Scientist: The target is a cyclase from Bacteroidota, possibly a single domain of it.

Target sequence: MVTIIGQHEVANFAEWKKAFDADEQNRSNAGLKTVGVYTSLKNPNDVTFIFEAPESQGIEAMMTDPAFGEKMKNAGVISVPEIKILNNVQ

Starting minibinder: SKSIAERARERAKAFMKQNAKEYGFDEEALDEEDDEGLSPRARLAKILLEIVTPFFIPYDLANQ

The two are predicted to dock like this:
Amino acid sequence: MVTIIGQHEVANFAEWKKAFDADEQNRSNAGLKTVGVYTSLKNPNDVTFIFEAPESQGIEAMMTDPAFGEKMKNAGVISVPEIKILNNVQ
Amino acid sequence: SKSIAERARERAKAFMKQNAKEYGFDEEALDEEDDEGLSPRARLAKILLEIVTPFFIPYDLANQ
């Protein structure tokens, strides 16, 4: 099991959160557990979300590719995201 | 008309389909509604789609 932390700036948190929540069933069906959703204390549109996912060899390959952020920007993502894939250590 | 969430998911799917061969996940699984009995490649595709979809929820989706 791996922990996924995603961070990006959104234009409107309330609208983002509404759309994020509408997709929860799809996440659950894929095996993704939403651990939490957070905003920066200084910027309420600086959003961080945390998932737990089943281990899959391909997750890290895509998410840690240095070109990933540019590929997302070219696909129309407004802000450059940050994503971390983490082992859960005891 | 489609909701913001539906449009974000469609954009995320298009992004994932453009990258499926490079990263080795099952492109066809991205359109599969049945989540039962998925192969490892199909499960990977579904997990990746759900990880990236939140990033495609911008304030203004009018960009396609």

Colleague: Every structure and change in binding here is a prediction, not a measurement.

Scientist: What's the likely effect of N19E with P58A?

Colleague: A predicted gain in binding. In the binder's first helix, Asn19 only grazes target Lys71, whereas negatively charged Glu19 forms a salt bridge with it. In the third helix, Ala58 trades proline's light touch on target Ile78 for packing against Val10. Either could help, and both enter the working design.

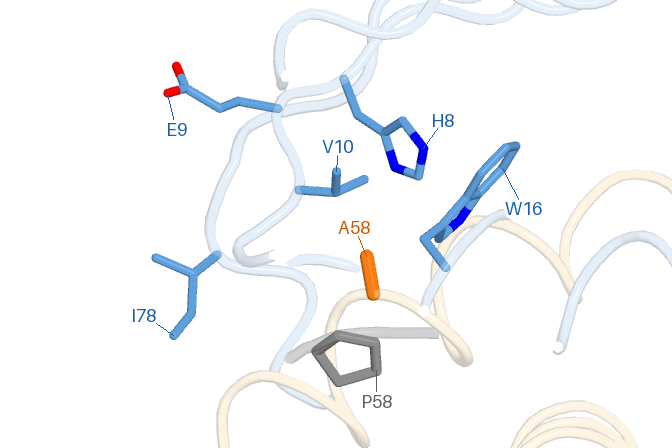
P58A near target Val10 and Ile78, with the old side chain gray, the new one orange and target residues blue. Each close-up shows one of several predicted models, with close polar atoms joined by dashes; the text follows the consensus of the predictions, so the two can differ.

Scientist: If K46M and E50M were the only differences from the working design, would binding stay the same?

Colleague: No, it is predicted to decrease. Binder position 46 skims target Ala30 either way. Met50 keeps glutamate's packing on target Asn26 and Arg27 without its like charge near Asp23. That sounds helpful, but binder Arg43 loses its hydrogen bond to target Asn29, and the cause remains unclear.

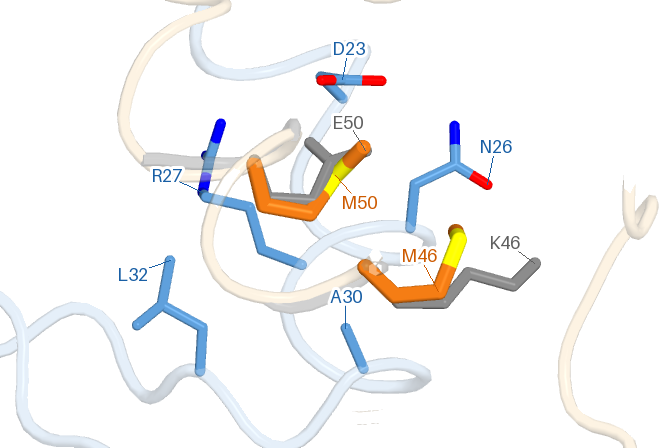
E50M and K46M beside target Asp23, Asn26, Arg27 and Ala30.

Scientist: A basic question: what do A5V and E50A do to affinity?

Colleague: They leave predicted affinity about where it is. Binder Val5 keeps target Ala19 and also reaches Asp23. Little Ala50 sheds the like charge and the contact with target Asn26, retaining Arg27. Gains and losses may cancel, and neither substitution is kept.

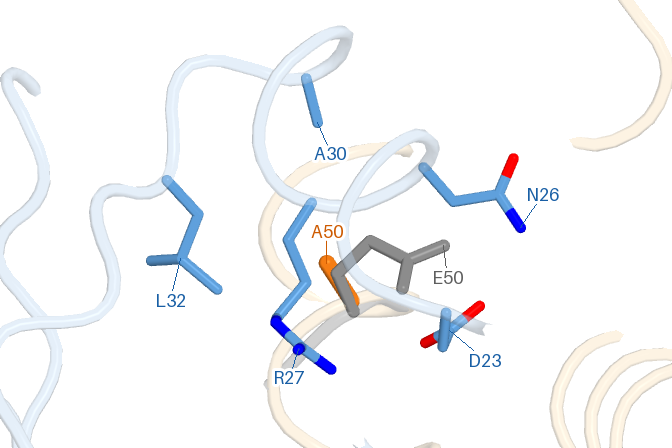
E50A near target Asp23, Asn26 and Arg27.

Scientist: True or false: E19D, R43K and L61F would cost the binder some binding.

Colleague: True, the prediction is a loss. Binder Asp19 preserves the salt bridge to target Lys71, so suspicion falls on the others. Lys43 lacks arginine's hydrogen bonds to the target backbone at Asn29 and Ala30, and bulkier Phe61 gives up leucine's packing on target Glu15 and Trp16.

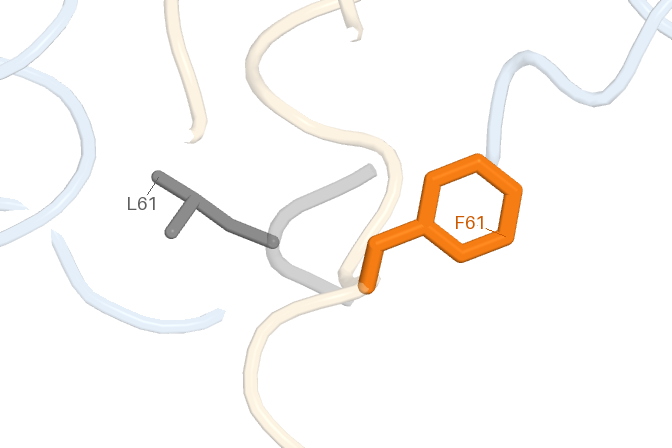
L61F, with the old binder laid onto the new pose and no target residue close enough to draw.

Scientist: Are E50T and L61K expected to enhance or reduce affinity?

Colleague: Expected to reduce it. Binder Thr50 packs on target Arg27 and Leu32, but charged Lys61 leaves target Glu15 and Trp16, and binder Arg43 loses its backbone hydrogen bonds. Position 61 may need leucine's nonpolar shape, though neither replacement appears alone.

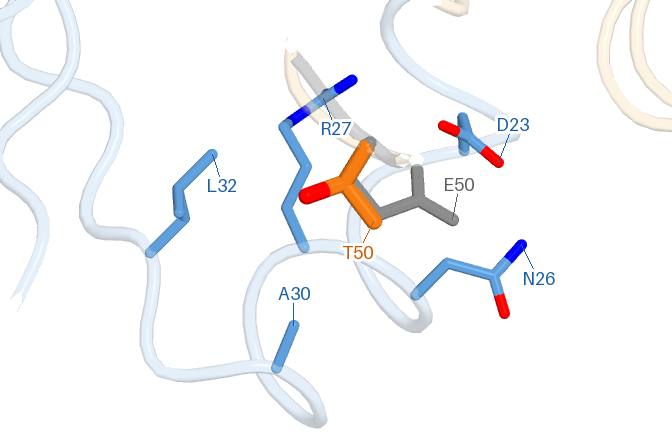
E50T beside target Arg27 and Leu32.

Scientist: What's the likely effect of E50D, P54I and D60L?

Colleague: The prediction is stronger binding. Binder Ile54 loses proline's backbone hydrogen bond to target Trp16 but still packs against Trp16, Phe20, Phe49 and Phe51. A larger nonpolar side chain plausibly fills that aromatic pocket better. Asp50 keeps target Arg27 and stays near like-charged Asp23, while position 60 has no lasting contact before or after. The credit can't be divided, and all three join the working design.

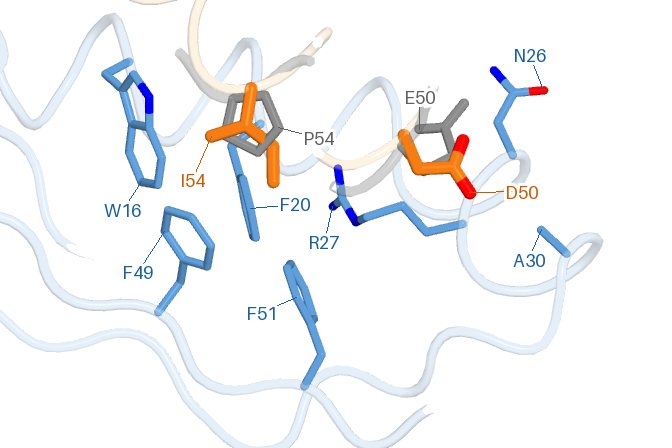
P54I and E50D with target Trp16, Phe20, Arg27, Phe49 and Phe51.

Scientist: With only E22L and V52I changed, would binding remain the same?

Colleague: Yes, roughly, according to the prediction. Binder Leu22 gives up the salt bridge to target Lys71, while the longer Ile52 keeps target Phe68 and adds Met72. The extra packing may compensate, or that bridge may matter little. The working design stands.

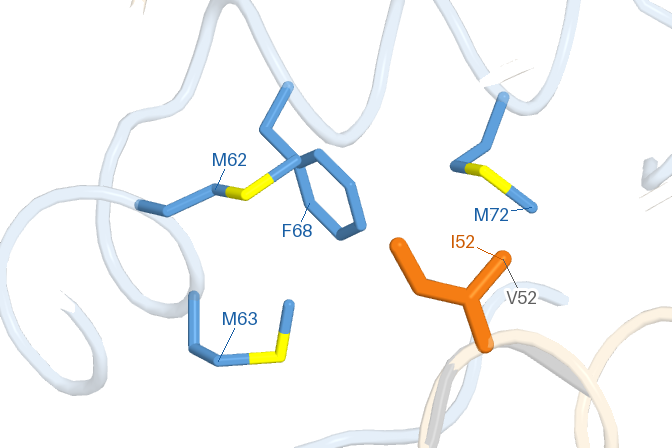
V52I near target Phe68 and Met72.

Scientist: What do E22Q and L44F do to affinity?

Colleague: They leave it about level in the prediction. Neutral binder Gln22 swaps the salt bridge for a hydrogen bond to target Lys71, and Phe44 lies on target Gly58 and Ile59 as leucine does. Both positions seem tolerant, but neither change is adopted.

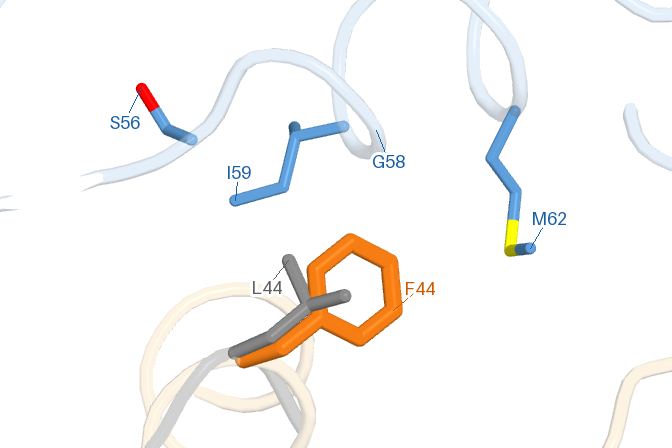
L44F beside target Gly58 and Ile59.

Scientist: True or false: R43Q and D50P would cost some binding.

Colleague: True, and the predicted loss is large. Binder Gln43 drops the hydrogen bond to target Ala30, and Pro50 leaves Arg27. The pose shifts, and binder Arg9 loses its salt bridge to target Asp23. Proline cannot donate a backbone hydrogen bond, so it may distort the third helix.

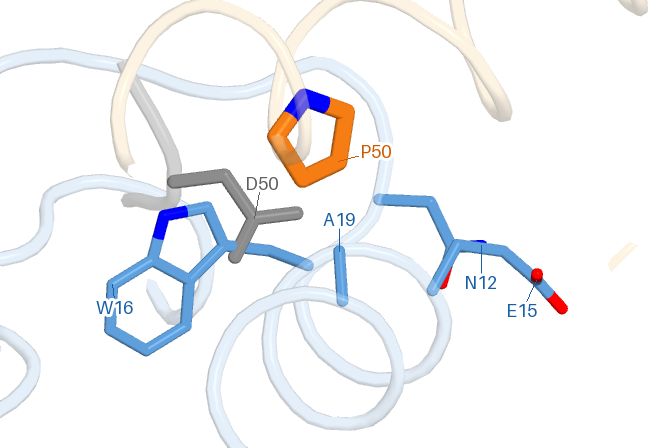
D50P, with the old binder laid onto the new pose and target Asn12, Glu15, Trp16 and Ala19 drawn.

Scientist: Are F15Y, F55K and Y59H expected to enhance or reduce affinity?

Colleague: Expected to reduce it sharply. Binder Tyr15 loses target Ala75, and His59 loses Gly76. Lys55 gains a salt bridge to target Glu82 and a hydrogen bond to Gln7's backbone, but abandons phenylalanine's packing on His8, Phe49 and Pro81. Putting a charge in that largely nonpolar pocket is probably the main cost.

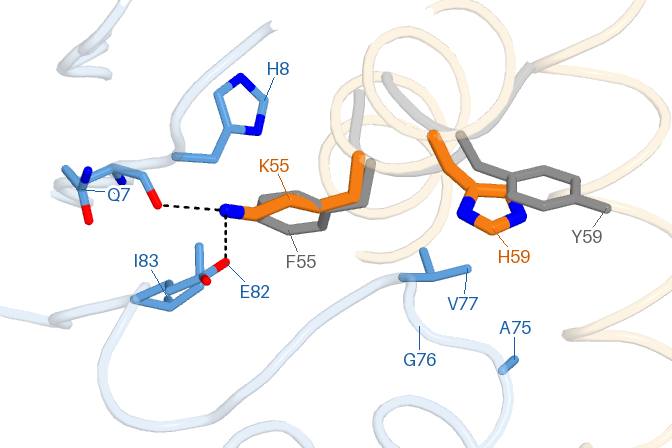
F55K and Y59H near target Gln7, His8, Gly76, Val77 and Glu82.

Scientist: What's the likely effect of Y23V, I47T and F55M?

Colleague: The prediction points to weaker binding. Short binder Val23 loses tyrosine's packing on target Met62 and Phe68 and its hydrogen bond to Phe68's backbone. Polar Thr47 keeps target Ile59 but loses Pro54. Flexible Met55 leaves target His8 and Phe49, reaching Met63 and Met72 instead. Any of these could contribute.

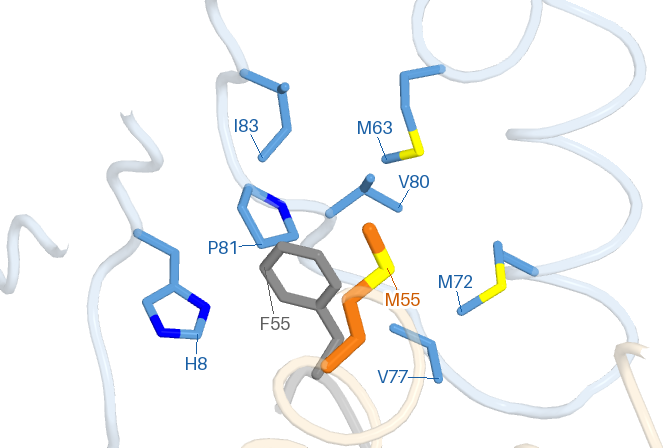
F55M among target His8, Met63, Met72 and Pro81.

Scientist: If L48W, Y59H and A62Y were the only differences, would binding hold steady?

Colleague: Yes, it is predicted to stay about the same. Binder Trp48 keeps leucine's packing on target Ile59, Met62 and Met63, adding a hydrogen bond to Ile59's backbone. His59 holds target Gly76 and Val77, hydrogen bonding to the former. Tyr62 packs on target Val10, Ala11 and Ile78, which alanine at most brushes. Losses elsewhere, including binder Phe55 against target Val77, may offset this, and the variant is set aside.

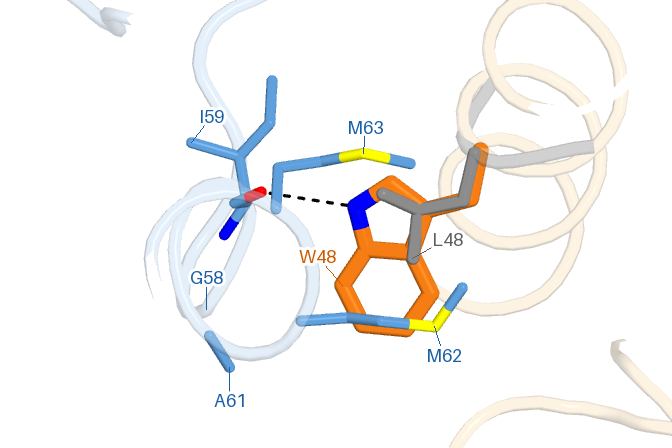
L48W beside target Ile59, Met62 and Met63.

Scientist: And what do E19Q, F55K and L61F do to affinity?

Colleague: They greatly reduce predicted affinity. This variant has no reliable placement, so its contacts can't be read. It removes the charge that pairs with target Lys71, the ring beside Phe49 and the leucine on Trp16. F55K again accompanies a large drop, though never alone.

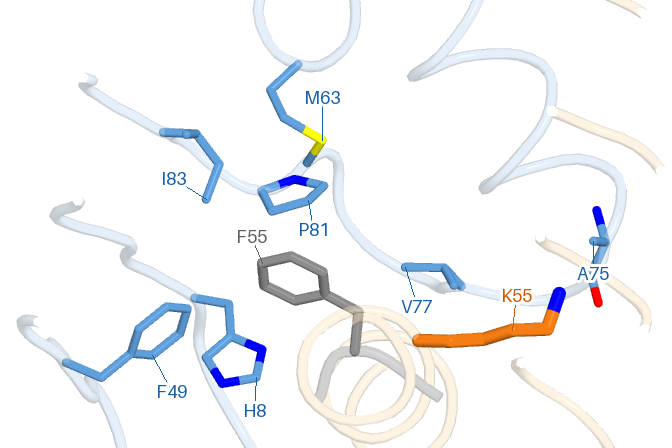
F55K, with the variant laid onto the earlier design's pose near target His8, Phe49, Val77, Pro81 and Ile83.

Scientist: True or false: F15W and I57M would cost some binding.

Colleague: False; predicted binding is retained. Binder Trp15 covers the same target residues as phenylalanine: Phe68, Lys71, Met72 and Ala75. Met57 keeps target Ala19 and exchanges Trp16 for Phe20 and Asp23. Both sites seem to accept other nonpolar shapes, but with no clear gain, neither substitution stays.

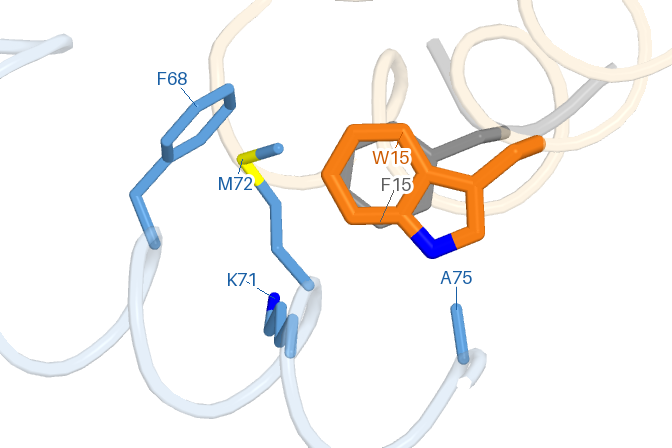
F15W against target Phe68, Lys71, Met72 and Ala75.

Scientist: Are A5N, K46F and D50E expected to enhance or reduce affinity?

Colleague: Expected to reduce it greatly. Polar binder Asn5 loosens alanine's contact with target Ala19. Phe46 now packs on target Ala30, and Glu50 adds Asn26 and Leu32 while remaining near Asp23. Binder Asp35 loses target Asn29, and Arg43 loses its hydrogen bond to Ala30. Crowding is possible, but the contacts don't explain so large a drop.

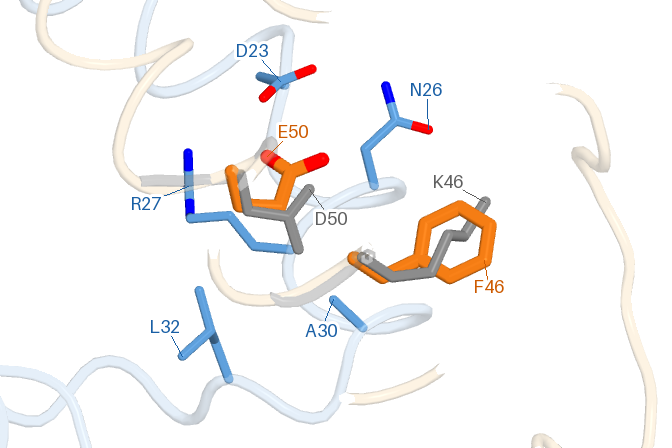
D50E and K46F near target Asp23, Asn26, Arg27, Ala30 and Leu32.

Scientist: What's the likely effect of Y23F, F25P and V52A?

Colleague: A large predicted loss in binding, with no dependable pose to inspect. In the working design, binder Tyr23, loop residue Phe25 and Val52 together cover target Met62 and Phe68. Removing a hydroxyl, stiffening the loop and shrinking valine may undermine that patch together.

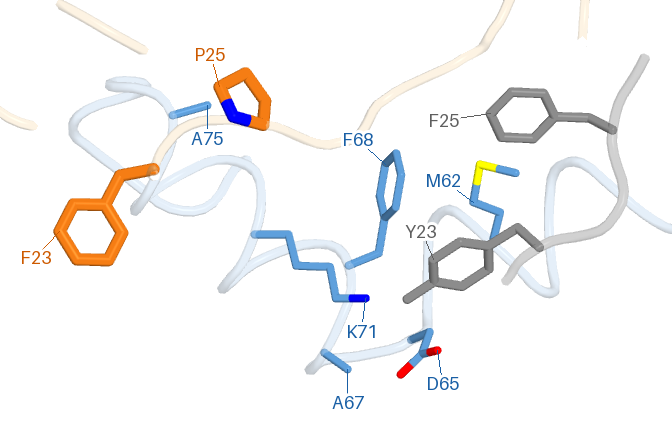
Y23F and F25P, with the variant laid onto the earlier design's pose near target Met62 and Phe68.

Scientist: Which design comes out best?

Colleague: The one carrying N19E, E50D, P54I, P58A and D60L. Its modelled interface is confident, and it is predicted to bind far better than the start.

Final sequence: SKSIAERARERAKAFMKQEAKEYGFDEEALDEEDDEGLSPRARLAKILLDIVTIFFIAYLLANQ

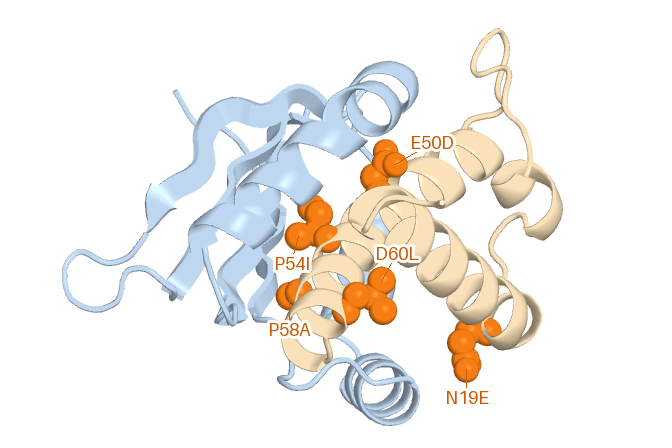
The final complex, with the target pale blue, the binder pale orange and side chains that differ from the start as orange spheres.

Scientist: So what does this target want from a binder?

Colleague: The predictions favor a nonpolar core on the third helix: Ile54 in the target's aromatic pocket, Phe55 against target Phe49, Pro81 and Ile83, and Leu61 on target Trp16. They favor aromatics at binder positions 15, 23 and 25 over the target's Met62 and Phe68 patch. Around that core, they favor an acid at binder position 19 for target Lys71, and Arg43 reaching the target backbone. Binder positions 22, 44, 48 and 57 look more flexible.

These lessons come from combined substitutions, but the predictions argue against lysine at binder position 55 or 61, introducing proline at 25 or 50, and shrinking the side chains that cover the target's nonpolar patches.